The target was the UPF0179 protein ENL73_00675, from a Candidatus Bathyarchaeota archaeon. Its binding site spanned several strands, a short helical stretch and the neighboring loops.

Target sequence: MFRGLNMGKITIIGRNQAKPGYIFLFNQPLTLCFKCKYYKVCMEGLEAGRLYIIKKVLKKSIEDCKIHFNGGKLVEVEEANVKACIHSKEAILEAIMDFHPIECKNILCKNYVKCVPLGLRNGDKCKIIELINKKVTCPLGFPLAFVRLQRLSFHTAQ

The starting design was a 63-residue minibinder: MKILFQEDDALQYEDEDGIYVVIRYEDETEFGQIFYIIYIYKKNPKTGEFELINVIIEPEPPQ

Backbone model:
């Protein structure tokens, strides 16, 4: 079930990158960010290794950010939905599944980044919100589908 | 730098620090904007497996 209030988290993104629809990977904070007065708004509330999408660019600018040369913008973000290959038998629209990356070590395969996508971890609860391609060609013969996944938080996964 | 494999969107190379694979993946936002994700993997000499060491997400090209 989707959350009834899909309120985004607030963070600071570089001015040149602060555009609605932009996707970014949140990394561990840089060492100098732990001492920044904006640390709580910039870094807390986001999980390292997850993808976020910018939903709104807020009017407030941050001119004294140590890592954004042209200053930063406050933005509202949500965890991004992730496009991924999953086993075809799991590809049921609106179903909730435990995500397990396809066990593939062929990183030169054109589908590798879809089979082992950014932003999801083994065991994440995900809802299948779109069937993009019902059949994906796999050189190893895995029966795969390409779907859009929405990771569910703890309170929404129950 | 020694190139071991190269296609339009994939590069495998070796330098004095190790063996790397660089993949460029084109993706699309929910608003239809094109962006690129560049994955950089390095071969772990102890396990022989490639590990993701960096990700670069490039902004949409100017319209």

All structures and binding outcomes here were predicted by computer, and none was measured. Each mutant was built on the best design so far and compared with it.

## Mutant 1: F50A

The binder's F50, in strand 5, rested against the target's I107. With the starting design as the baseline, F50A left predicted affinity about the same and was not kept. Alanine still reached I107, which may explain why losing the ring cost so little.

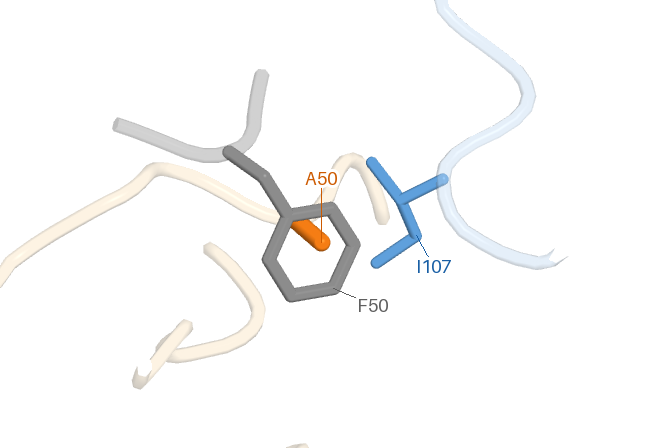
F50A beside target I107, with the old side chain in gray, the new one in orange and the target in blue. Throughout, dashed lines are the polar contacts of just the one model drawn; only those that persist from model to model count as bonds in the text.

## Mutant 2: Y25K

Y25K replaced a strand 3 tyrosine that lay against the target's helical residues V113 and K114. With it included, the binder was predicted to track the starting design closely, so tyrosine stayed. Lysine kept the V113 contact and hydrogen-bonded to the backbone of target K110, perhaps offsetting the lost packing against K114.

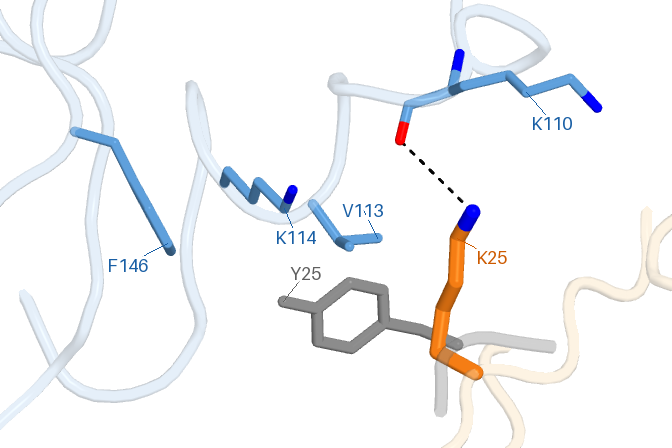
Y25K with target K110, V113, K114 and F146.

## Mutant 3: D27E and Y39M

The binder's D27, in strand 3, formed a salt bridge with target K83, while Y39, in strand 4, touched target V113 and L118. Scoring placed D27E with Y39M level with the starting design, and neither was retained. Glutamate preserved the salt bridge, and methionine held on to L118 but lost V113. Keeping the charge and some hydrophobic contact apparently sufficed.

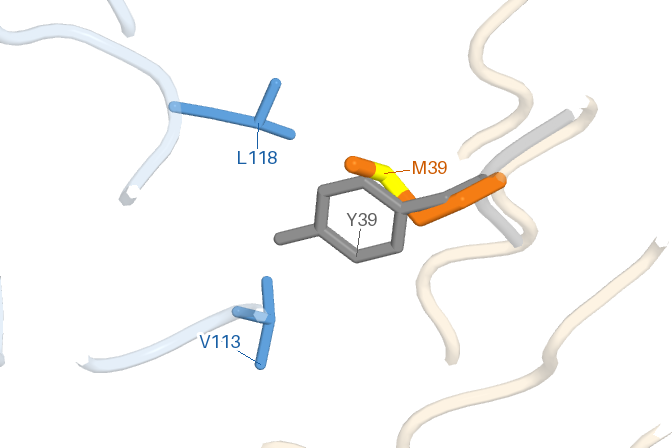
Y39M with target V113 and L118.

## Mutant 4: D27L

The binder was changed by D27L, which swapped the acidic partner of target K83 for a hydrophobic side chain. What followed was weaker predicted binding. The mutant could not be placed reliably on the target, but a plausible cause was that leucine offered the lysine's charged tip no polar partner.

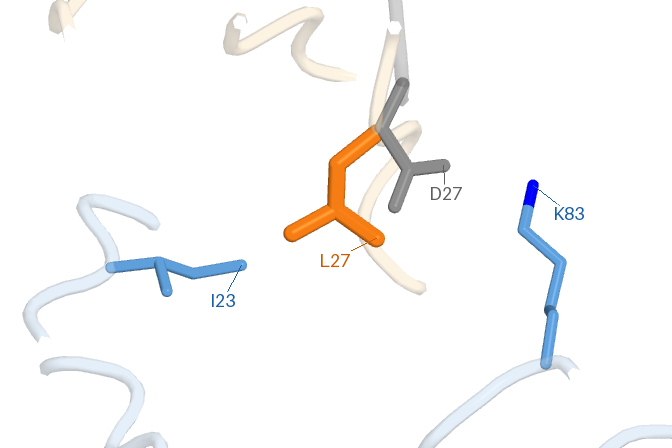
D27L with target I23 and K83.

## Mutant 5: D27T

D27T exchanged the same salt-bridging aspartate for a small, uncharged, polar residue. It was a large gain for predicted binding and was carried forward.

Threonine hydrogen-bonded to target K83, and the surrounding contacts shifted. The binder's I23 met target V113, and its T29 moved from target G21 to target I23. The binder's E30 gave up target I53 and K55 for a hydrogen bond to N81. Position 27 therefore seemed to need polarity more than charge. Threonine's branched side chain also favors strands, which may have helped it outdo both acids.

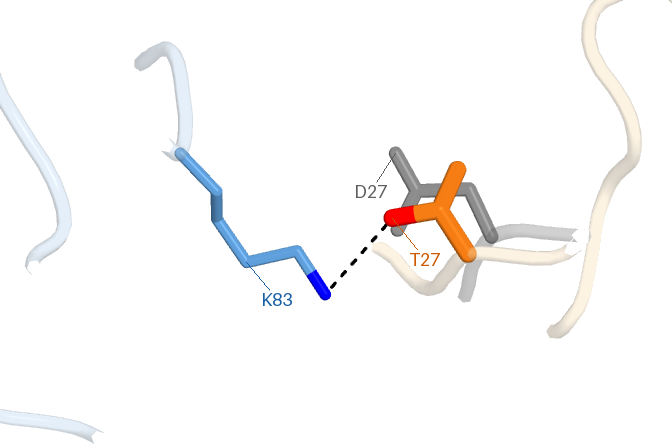
D27T with target K83.

## Mutant 6: Y25D

Y25D put an acid in place of the ring lying against target V113 and K114. Relative to the best design so far, now carrying T27, it lowered predicted affinity. Aspartate still touched V113 and formed a salt bridge with K114, but the binder's T29 lost target I23. Since lysine had been tolerated earlier, a long side chain may have mattered more here than pairing charges.

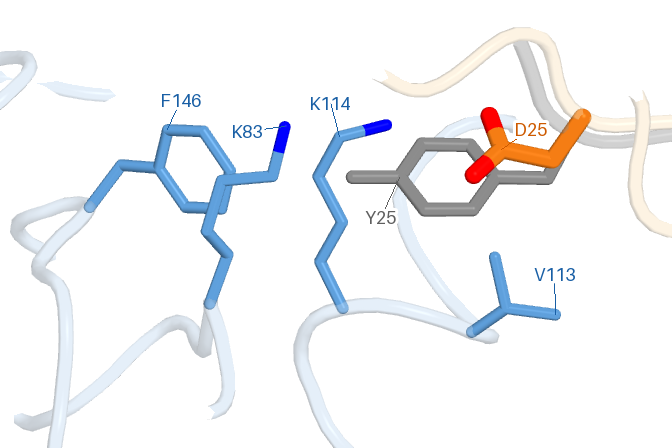
Y25D with target K83, V113, K114 and F146.

## Mutant 7: E28F and E60N

The binder's E28, in strand 3, only grazed target K83 and R148, and its loop residue E60 had no lasting contact in this design. With E28F and E60N included, the binder was predicted to fall far short of the best design so far. No dependable bound arrangement emerged. Removing an acid near positive target residues may have hurt, but neither replacement was tested alone.

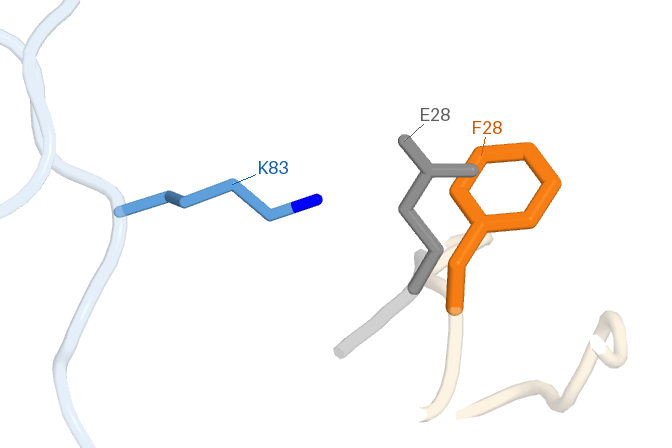
E28F with target K83.

## Mutant 8: V21M

V21M lengthened a strand 3 side chain that nestled against the target's loop residues I107 and L108. Scoring put it far below the best design so far, with no trustworthy model of the complex. Compact valine probably fitted a space that the longer, more flexible methionine could not.

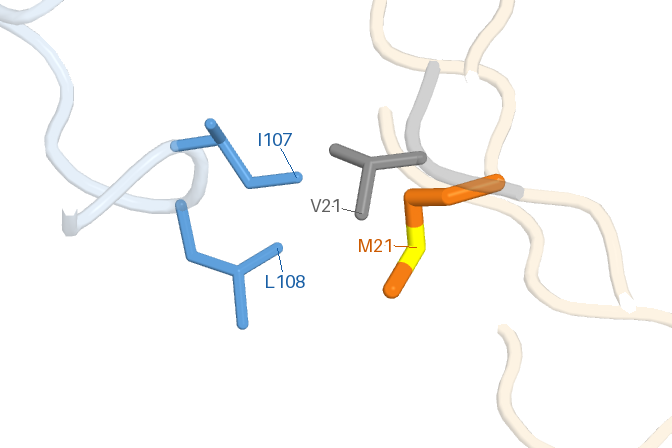
V21M with target I107 and L108.

## Mutant 9: Y25K and Y39R

Y25K and Y39R changed two binder tyrosines, the first touching target V113 and K114, the second V113 and L118. The result was a severe impairment of predicted binding, and the binder's placement became uncertain. Y25K had been neutral before T27 was introduced, so suspicion fell on Y39R, which brought charge to a hydrophobic patch. The combined positive charge near the target's lysines could also have been responsible.

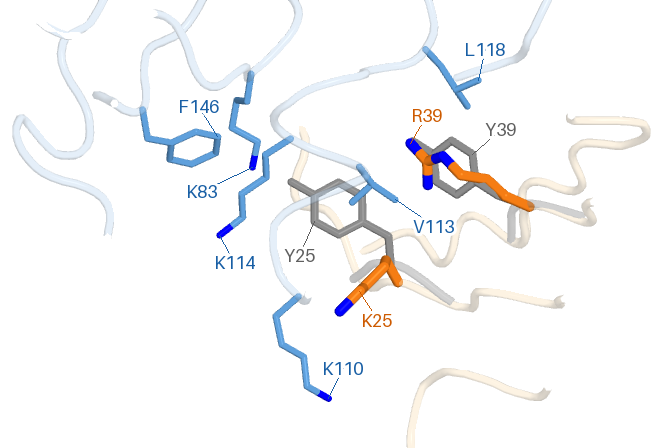
Y25K and Y39R with target K83, K110, V113, K114, L118 and F146.

## Mutant 10: I57F and P59E

In the binder's strand 5, I57 contacted target I23 and F24, and P59 leaned on target Y22. Together, I57F and P59E were a loss for predicted binding.

Phenylalanine added contacts with target L25 and L51, while glutamate left Y22 for a salt bridge with target K19. Elsewhere, the binder's T29 and E30 lost packing, and its F31 slid from target I53 to P20 and G21. These disturbances may have outweighed the local gains, though neither replacement could be singled out.

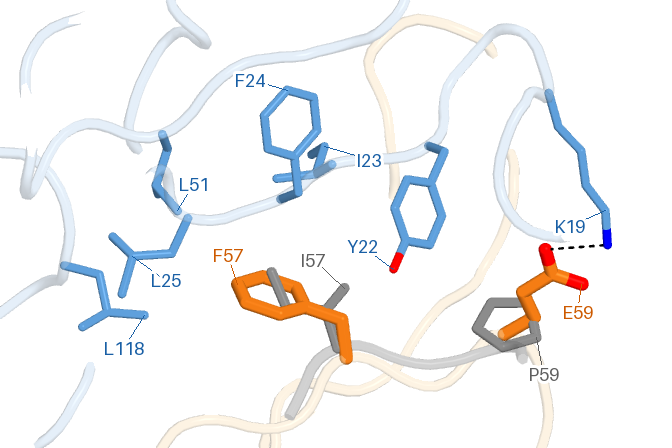
I57F and P59E with target K19, Y22, I23, F24, L25 and L51.

## Mutant 11: Y41F and E60L

The binder's Y41, in strand 4, sat against target I107 and Y112, whereas E60 had no consistent partner. Measured against the best design so far in the computed ranking, Y41F with E60L reduced predicted affinity. Phenylalanine kept the ring's contacts and leucine stayed unengaged, but binder I23 lost target V113 and binder V55 lost target L25. The contacts did not reveal which replacement caused this loosening.

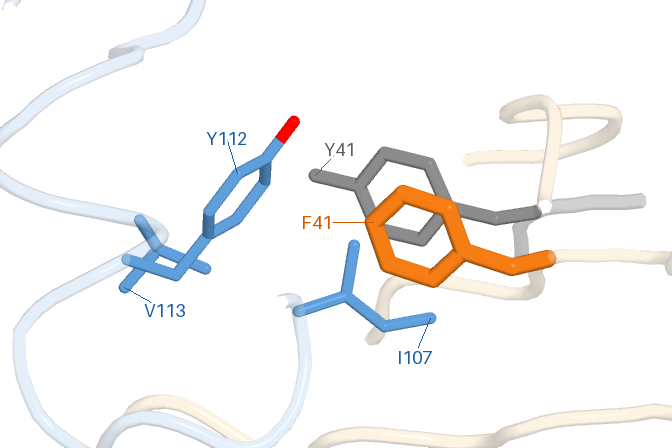
Y41F with target I107, Y112 and V113.

## Mutant 12: F50W

F50W enlarged the binder's ring beside target I107. With it in place, the binder was expected to outbind the best design so far, and W50 was carried forward alongside T27. Tryptophan gained no new partner. Its broader face may have covered I107 better, although the neutral alanine result argued against a simple size trend.

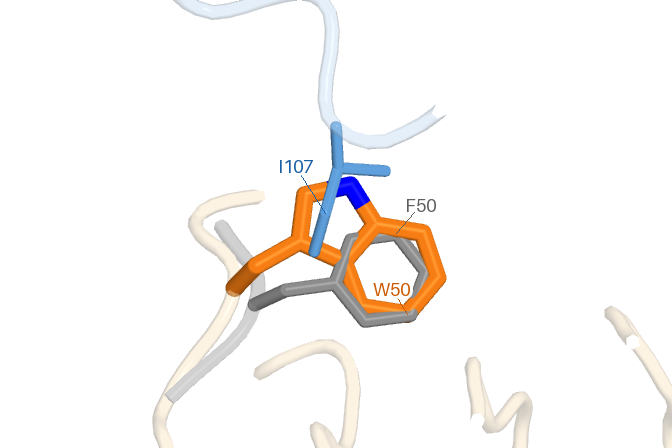
F50W with target I107.

## Mutant 13: Y41G

Y41G removed the binder side chain that met target I107 and Y112. The prediction ranked it far beneath the best design so far. Glycine scarcely reached I107, and packing was reshuffled elsewhere, with both gains and losses. The missing ring likely left a gap, and glycine's flexibility may also have unsettled the strand.

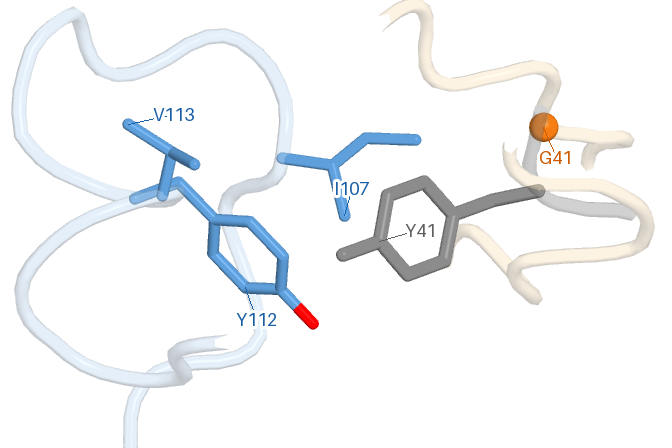
Y41G with target I107, Y112 and V113.

## Mutant 14: D9Y and P59H

The binder was altered by D9Y, at a loop position with no stable target contact, and P59H, at the proline touching target Y22. Enhanced predicted binding followed, and both were kept.

Tyrosine lay against target L108 and K110 and hydrogen-bonded to the L108 backbone. Histidine retained Y22 and added packing and a backbone hydrogen bond with target I23. The binder's E49 lost its salt bridge with target K105. Either ring, or both, may have helped by combining surface coverage with a hydrogen bond.

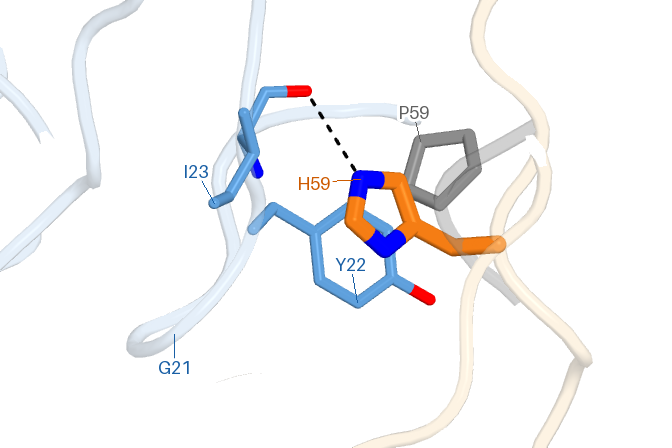
P59H with target G21, Y22 and I23.

## Mutant 15: Y9V

Y9V took away the new tyrosine that touched target L108 and K110. It was a setback for predicted binding. Valine made no persistent contact, presumably because it was too short and lacked a hydroxyl. This supported a role for Y9 itself, while leaving the share of H59 unknown.

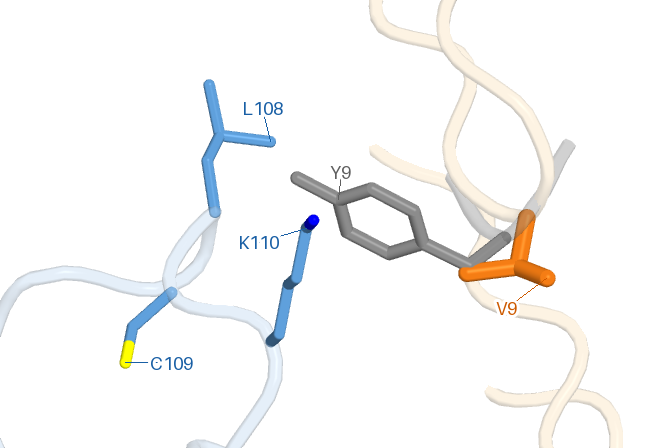
Y9V with target L108, C109 and K110.

## Mutant 16: F5A

F5A trimmed a strand 1 ring that rested on target L108. With the best design so far as the baseline, predicted affinity held about level, and F5 stayed. Alanine only brushed L108, but the binder's Y9 gained contact with target C109 and a hydrogen bond to the K110 backbone, possibly compensating.

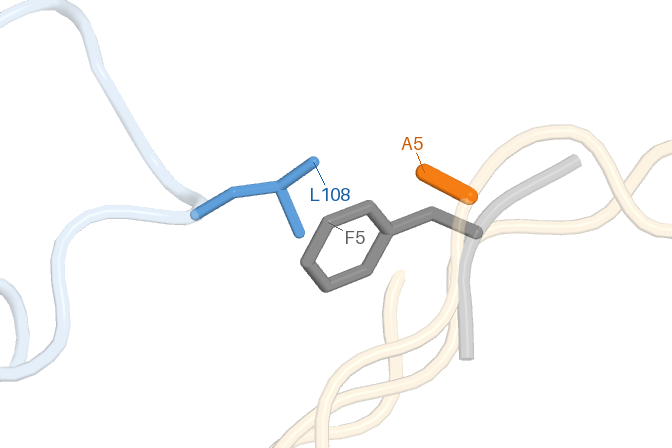
F5A with target L108.

## What the target wanted

The best design overall carried D9Y, D27T, F50W and P59H. It was predicted to bind far better than the start, with a confidently modelled interface.

Final sequence: MKILFQEDYALQYEDEDGIYVVIRYETETEFGQIFYIIYIYKKNPKTGEWELINVIIEHEPPQ

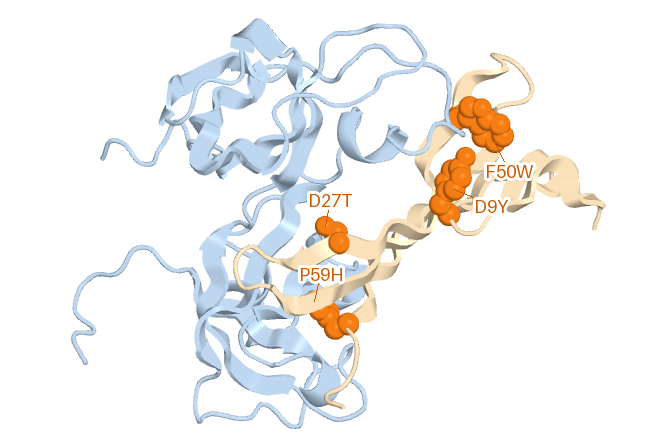
The final complex, with the target in pale blue, the binder in pale orange and the side chains changed from the start as orange spheres.

The predictions favored hydrophobic and aromatic cover around the target's I107, L108 and Y112, supplied by a compact valine at binder position 21, tyrosines at 9 and 41, and tryptophan at 50. Around target V113 and L118, they accepted tyrosine or lysine at binder position 25, and tyrosine or methionine at 39. Along the target strand from Y22 to L25, the favored design used its V55, I57 and H59, the last also bonding to the backbone. The clearest single preference was for a small, polar threonine at 27, facing target K83.

The predictions argued against leucine at 27, methionine at 21, and short side chains at 9, 25 or 41, and less certainly against positive charge at 39. A new salt bridge was no guarantee of improvement, since the mutants that gained one while losing packing elsewhere ranked lower.